The target was a ferric uptake regulator family protein from Priestia: MTQEDYLFYLRKKNYTITSQRKILINYFYNNREKAVSAKKIISNLKKTNKKISFDTIYKNLNLFVNIQILECEKIDGEKHFNLGNPIFKG

The starting design was a 69-residue minibinder: SSNLSESTRQEMQDIGSRIAAIADAIFAELMELKEKLEGEGSEEEVEAVERLLDALMDFEFRIMDAIYD

Co-folded model of the target and the binder:
């Protein structure tokens, strides 16, 4: 799936494509080779996007896992995230 | 979670949002302090601020997990 495919899938699921959601999808697309820890995600995103909040990051990570844009696993007690492969069916 | 009233769940989420806002403000202050210390070449102090930033991130995720899980 391309980055645009993930954005299209998000819209198909009736979610607004906000700038914060674009930032998150772009981040994971550029880091898709391995799972990334929650702390590394927060640190990197807040460094490059100083106005993005913890609340925004957390809620969208959970949303993206719930709709299968992301997959989540625990490694040494910390959540790690990577791009999923949601199938567009319609 | 299954035994929480809707009003209790909402109150917990409201408190969680307030905690997140406070954490964001503290994160910004610590980042400003870190940048100042980096400009002064204070390596040990930078590392101490980085440990605080790490602890704040762990705290916030644990709080959000407890409220929304």
């Amino acid at each position: 799936m391309t980055q645009e495919d993930y954005l299209f899938y998000l819209r198909k699921k009736n979610y607004t494509i906000t700038s914060q959601r674009k930032i998150l999808i772009n981040y994971f697309y550029n880091n898709r080779e391995k799972a990334v820890s929650a702390k590394k995600i927060i640190s990197n995103l807040k460094k490059t996007n100083k106005k993005i909040s913890f609340d925004t990051i957390y809620k969208n990570l959970n949303l993206f896992v719930n709709i299968q844009i992301l997959e989540c696993e625990k490694i040494d007690g910390e959540k790690h995230f990577n791009l999923g492969n949601p199938i567009f069916k319609g | 979670s299954s035994n929480l009233s809707e009003s209790t769940r909402q109150e917990m989420q409201d408190i969680g949002s307030r905690i997140a806002a406070i954490a964001d403000a503290i994160f910004a202050e610590l980042m400003e302090l870190k940048e100042k210390l980096e400009g002064e070449g204070s390596e040990e102090e930078v590392e101490a601020v980085e440990r605080l930033l790490d602890a704040l991130m762990d705290f916030e995720f644990r709080i959000m997990d407890a409220i929304y899980d």

The site was mostly helical. Target I42, F54 and Y58 offered nonpolar surface among many lysines, including K39, K46, K47, K50 and K79, and the binder laid two helices against them. All structures and effects here were predicted by models, and none was tested experimentally. Residues belong to the binder unless assigned to the target.

## Mutant 1

We begin with D24→M and M57→F. D24 had formed a salt bridge with target K46 and a hydrogen bond to the target's F54 backbone, while M57 lay against target K39, I42, S43 and F54. The pair was predicted to be severely damaging, leaving no reliable binding arrangement. Lost polar bonds or crowding by the rigid ring could have been responsible.

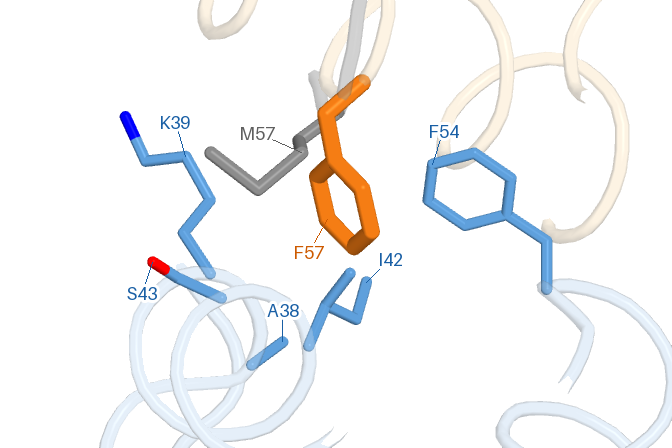
M57→F overlaid on the earlier pose, old side chain gray and new orange, with target K39, I42, S43 and F54 in blue. Throughout, dashed lines are the polar contacts of just the one model drawn; the text counts only contacts that most of the models share.

## Mutant 2

D65→L and Y68→L came next. D65 had hydrogen-bonded to target Y58 and paired with target K79; Y68 rested on target Y58 and K59. Heavy damage was predicted, and the binder could not be placed confidently. Leucine presumably replaced neither the charge nor the broad ring.

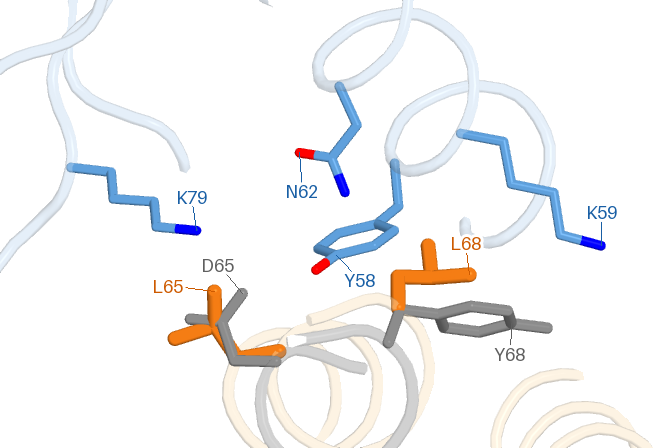
Y68→L and D65→L overlaid on the earlier pose, near target Y58, K59 and K79.

## Mutant 3

E35→L changed the salt-bridge partner of target K50, and Y68→E changed the ring beside target Y58 and K59. This was predicted to be very damaging. No dependable complex emerged, suggesting that an acid at 68 could not compensate for both lost interactions.

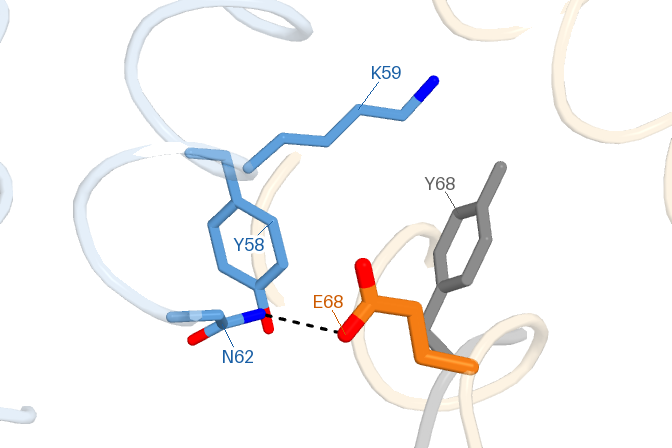
Y68→E beside target Y58, K59 and N62.

## Mutant 4

E60→Q and F61→L altered neighbors: E60 had touched target F54, and F61 target A38, I42 and Y58. The mutant was predicted to be highly advantageous and became the running best. Q60 kept its contact, L61 still met target A38 and I42, and M64 gained target F54. A smaller nonpolar side chain may have seated the helix better, or removing a charge beside an aromatic ring may have helped.

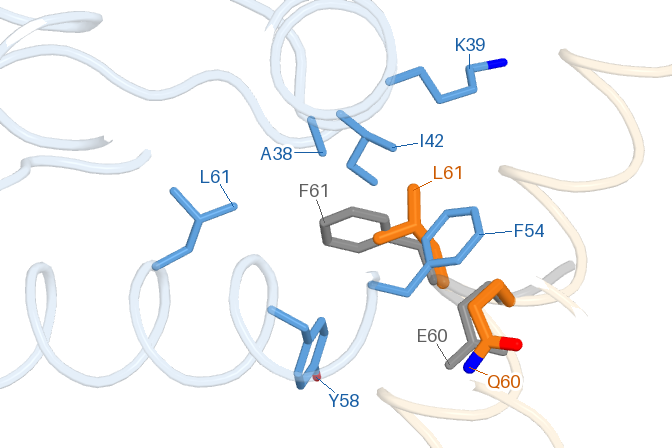
F61→L and E60→Q among target A38, I42, F54 and Y58.

## Mutant 5

This mutant combined A23→M, E35→L and L61→A. A23 had touched target F54, E35 only grazed target K50, and L61 covered target A38 and I42. The combination was predicted to be damaging. A61 met target A38 and K39 but not I42, L35 made no lasting contact, and D58 lost its bridge to target K39. Alanine was perhaps too small.

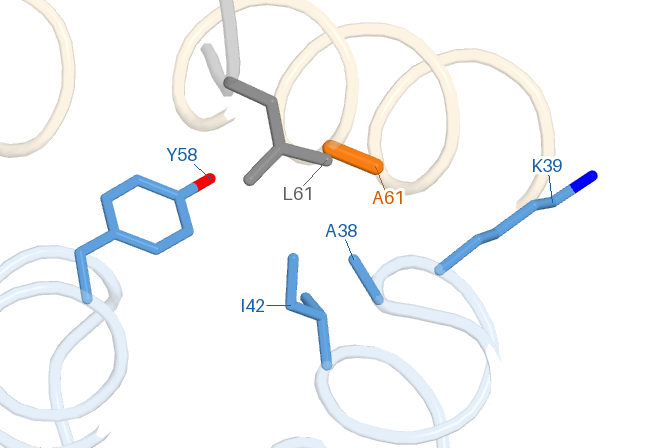
L61→A with target A38, K39, I42 and Y58.

## Mutant 6

S17→Y enlarged a residue that skimmed target D55 and K59, while M57→E put an acid against target K39, I42, S43 and F54. The prediction was severe damage, with no trustworthy placement. Burying a carboxylate against nonpolar residues was a plausible cost, although the tyrosine may have contributed.

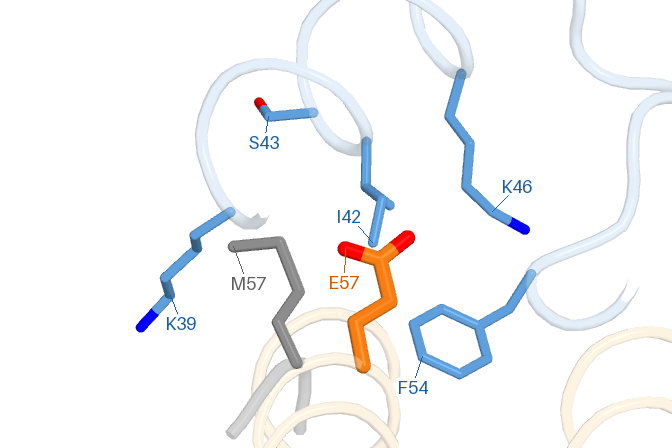
M57→E facing target K39, I42, S43 and F54.

## Mutant 7

D24→E lengthened the partner of target K46, F27→I removed a ring lying on target K46 and F54, and D54→W replaced an acid paired with target K39. Together they were predicted to be strongly damaging. Without a credible complex, the cause remained open, though the bonds at 24 may have depended on aspartate's exact reach.

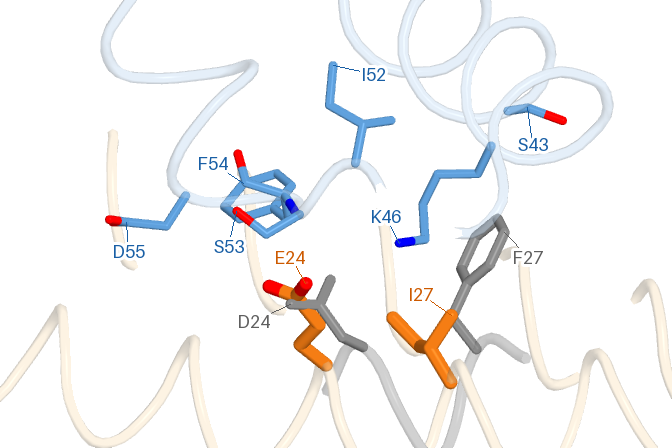
D24→E and F27→I near target K46, S53 and F54.

## Mutant 8

L61→R and Y68→K placed basic side chains where leucine had met target A38 and I42, and tyrosine target Y58 and K59. They were predicted to be very damaging, and the binder found no clear position. Added positive charge probably suited this lysine-rich surface poorly.

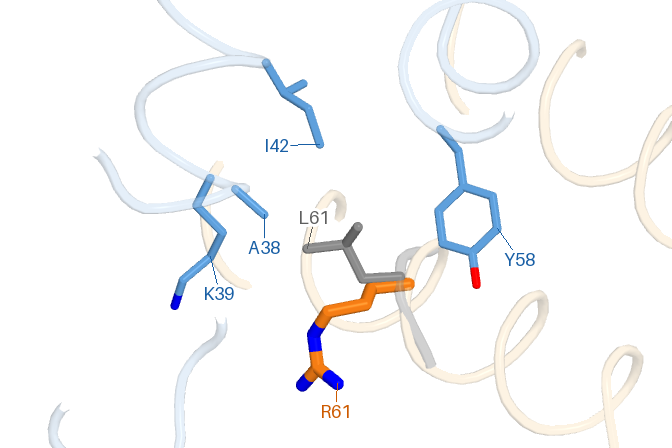
L61→R overlaid on the earlier pose, with target A38, K39, I42 and Y58.

## Mutant 9

S17→N changed a light contact with target D55 and K59, and L61→H changed the leucine on target A38 and I42. Substantial damage was predicted. N17 stayed peripheral, while H61 leaned on target K39 instead, and that lysine lost its bridge to D54. The polar ring was likely a poor match for leucine's niche.

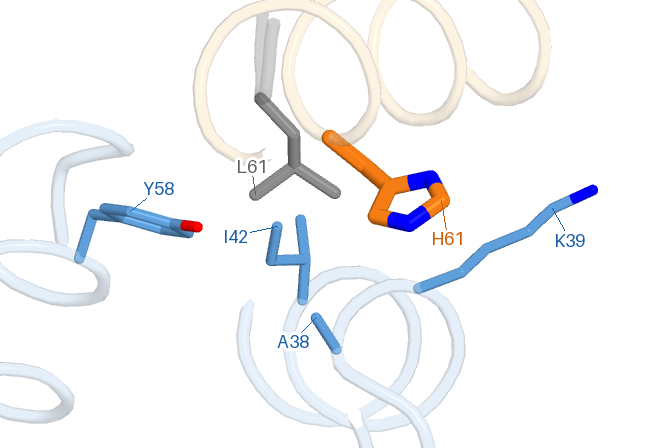
L61→H beside target A38, K39, I42 and Y58.

## Mutant 10

Next came A20→N, E47→A and M57→L. A20 had brushed target F54 and D55, E47 had no regular partner, and M57 lay on target K39, I42, S43 and F54. Predicted to be advantageous, all three entered the running best. L57 kept methionine's partners, while N20 settled against target F54 and D55 and hydrogen-bonded to the latter. That bond was a plausible gain, though no mutation was tested alone.

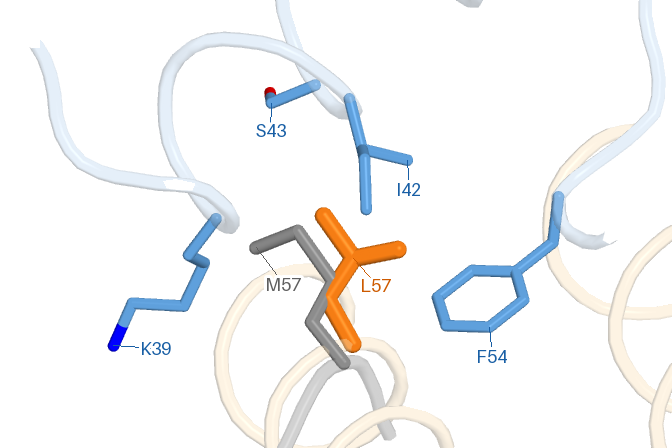
M57→L against target K39, I42, S43 and F54.

## Mutant 11

F27→K, M31→N and L57→H made three positions polar. F27 had rested on target K46, M31 on target K47, and L57 on target K39, I42, S43 and F54. The set was predicted to be tolerated, with no real change, and was not kept. K27 and N31 made little contact, but H57 retained most of its packing and hydrogen-bonded to the target's K39 backbone, perhaps offsetting the losses.

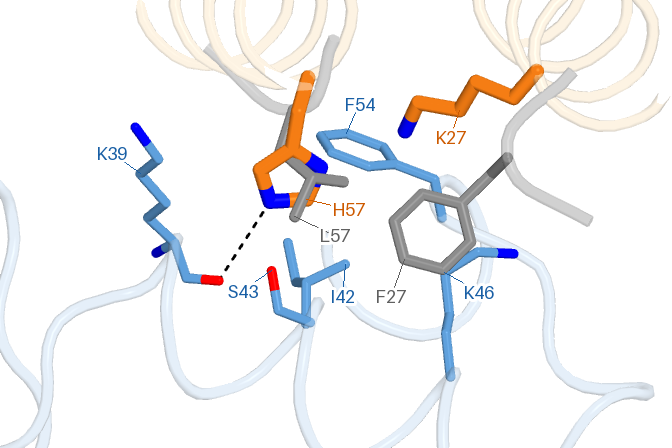
L57→H and F27→K with target K39, I42, K46 and F54.

## Mutant 12

D24→W and E35→W exchanged the acids paired with target K46 and K50 for large rings. This was predicted to be severely damaging. W24 spread across target I42, K46, S53, F54 and I57, but W35 found no stable partner. Both original salt bridges and N20's bond to target D55 disappeared, and the extra packing apparently could not repay them.

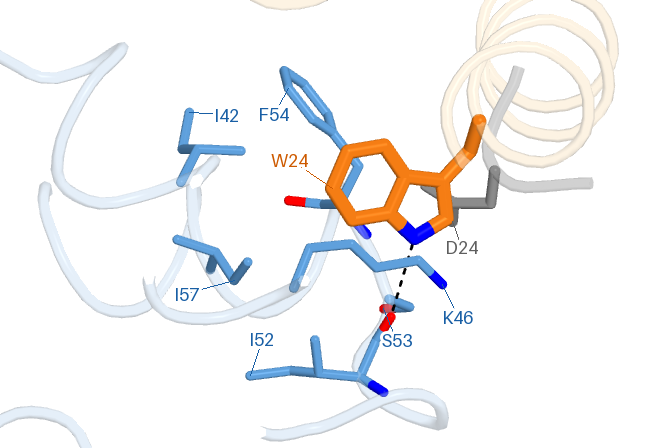
D24→W among target I42, K46, I52, S53, F54 and I57.

## Mutant 13

M31→L altered the contact with target K47, and L57→P the contact with target K39, I42, S43 and F54. The pair was predicted to be tolerated but neutral, so the running best stood. P57 kept all those partners except target F54, and L31 also reached target K50. Proline usually strains a helix; new contacts with target K47 may have compensated.

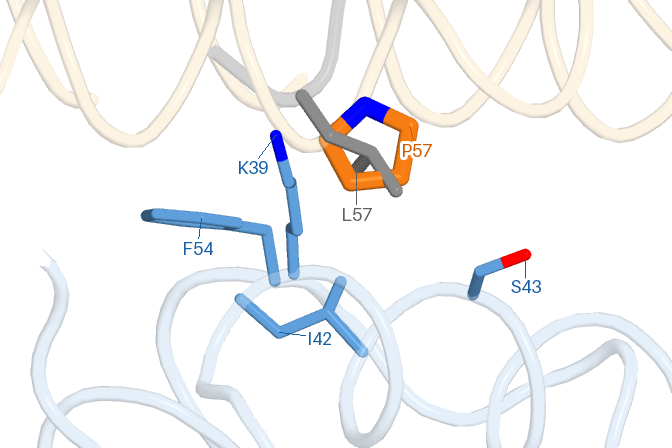
L57→P near target K39, I42, S43 and F54.

## Mutant 14

Here the mutations were N20→W, E35→K and L61→M. N20 had bonded to target D55, E35 paired with target K50, and L61 touched target A38, K39, F54 and Y58. Heavy damage was predicted, with no convincing complex. The reversed charge or bulky tryptophan could have sufficed, leaving methionine's effect unknown.

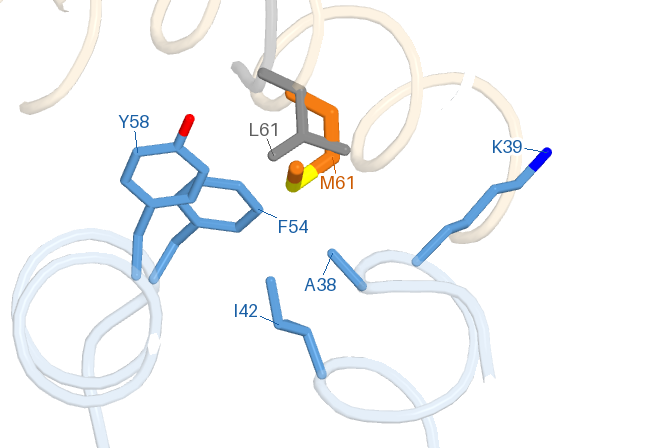
L61→M with target A38, K39, I42, F54 and Y58.

## Mutant 15

D24→R reversed the charge facing target K46, and D65→E lengthened the hydrogen-bond partner of target Y58. The result was predicted to be strongly damaging, and the binder's placement became uncertain. Repulsion between arginine and lysine was a likely contributor.

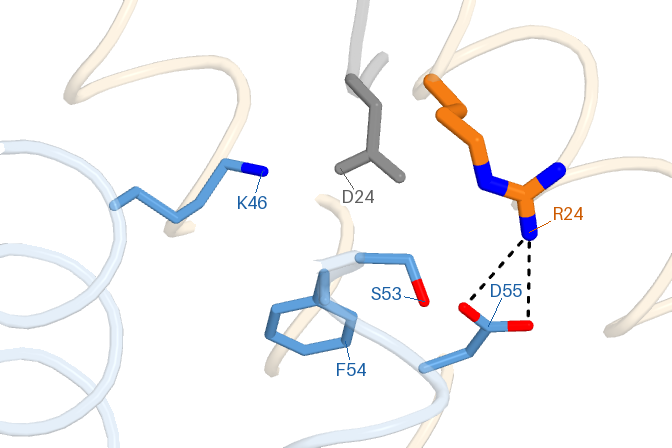
D24→R facing target K46, S53, F54 and D55.

## Mutant 16

S17→H enlarged a residue just reaching target D55, and D58→E extended an acid paired with target K39. They were predicted to be damaging. H17 hydrogen-bonded to target D55, but N20 lost its packing there. E58 kept the salt bridge yet approached target E78, possibly introducing repulsion.

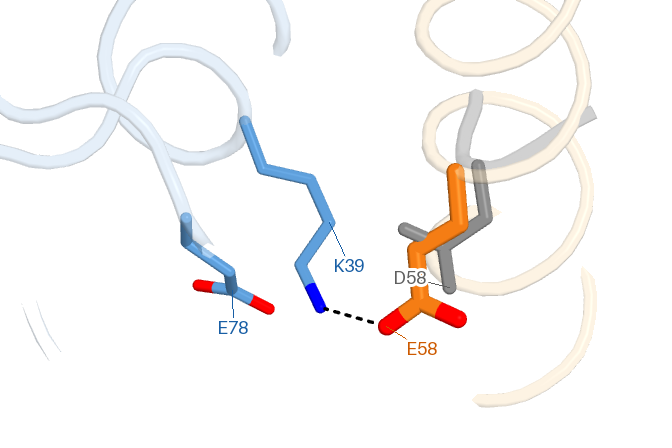
D58→E with target K39 and E78.

## Mutant 17

Q60→F and M64→I changed two residues on target F54, with M64 also touching target Y58. This mutant was predicted to be very damaging. F60 scarcely reached target F54, I64 kept only target Y58, and D58 lost its bridge to target K39. Flexible, unbranched side chains may have fitted this surface better.

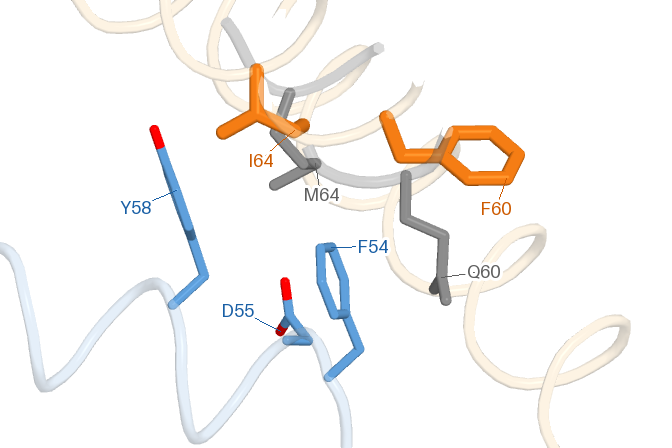
M64→I and Q60→F beside target F54, D55 and Y58.

## Mutant 18

G16→A and A55→S changed positions with no sustained target contact. They were predicted to be advantageous and joined the running best. Neither new residue engaged the target, though Y68 gained contact with target Y58. The contacts did not clearly explain the gain; replacing glycine may have steadied the first helix.

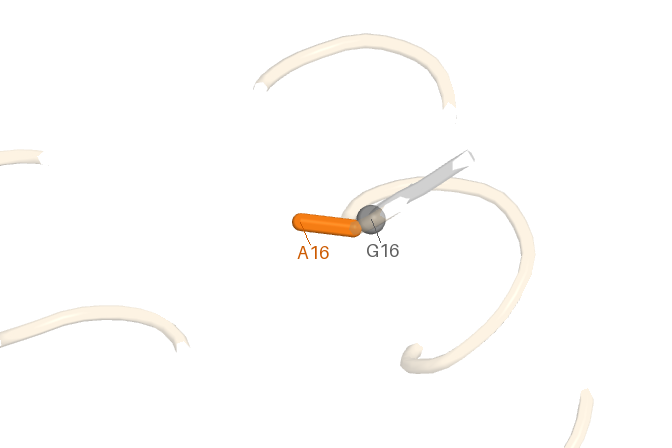
G16→A, with no target residue close enough to draw.

## Mutant 19

D14→A and A21→P altered two first-helix residues that lacked steady target partners. They were predicted to be tolerated, making little difference, and were not adopted. Both stayed out of the interface, perhaps explaining the tolerance. Elsewhere, S17 lost a hydrogen bond to target D55 and D65 gained one to target Y58.

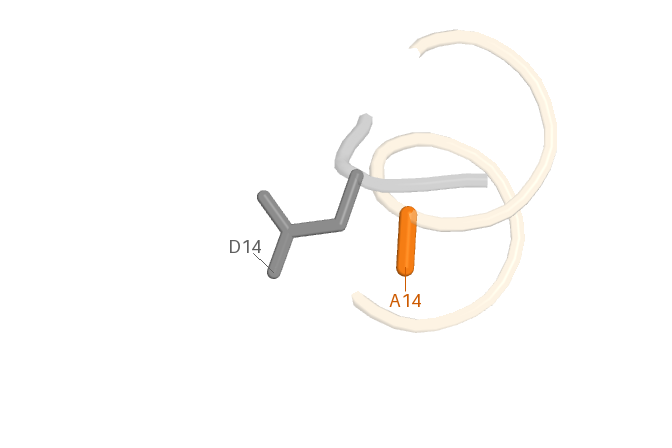
D14→A, with no target residue near enough to show.

## The design and its lessons

The overall best was mutant 18: SSNLSESTRQEMQDIASRINAIADAIFAELMELKEKLEGEGSEEEVAAVERLLDSLLDFQLRIMDAIYD

It carried G16→A, A20→N, E47→A, A55→S, M57→L, E60→Q and F61→L. Together these were predicted to be highly advantageous over the start, with a confidently modelled interface.

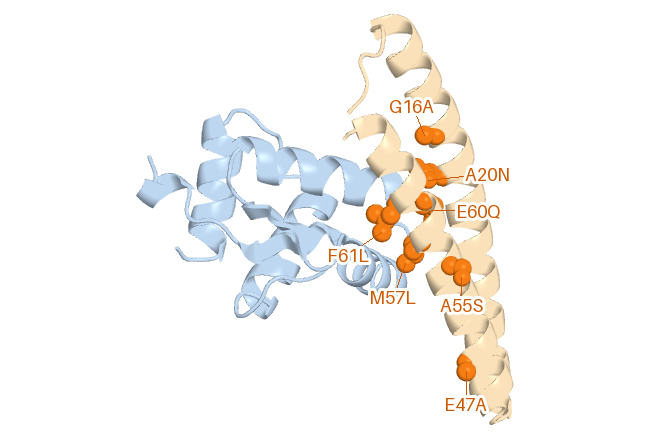
The final complex, target pale blue and binder pale orange, with side chains that differ from the start as orange spheres.

So what did this target want? Mutations always came in groups, so preferences at single positions remain inferences. The predictions favored a moderately sized nonpolar center, with L57, L61 and M64 covering target I42, F54 and Y58, and neutral Q60 alongside. Position 61 fared best as leucine. Position 57 seemed more forgiving, accepting histidine or proline, although mutants with phenylalanine or glutamate there fared badly.

Around that center, the predictions favored acids facing the target's lysines: D24 for target K46, E35 for target K50, D54 and D58 for target K39, and D65 for target K79. Every mutant that replaced one of these was predicted to be damaging, even when aspartate merely became glutamate. The favored design also had asparagine at 20 to hydrogen-bond with target D55, tyrosine at 68 against target Y58, and helix-friendly alanine at 16.

The predictions argued against trading those salt bridges for hydrophobic bulk, reversing their charges, or putting a tiny, polar or basic side chain at 61.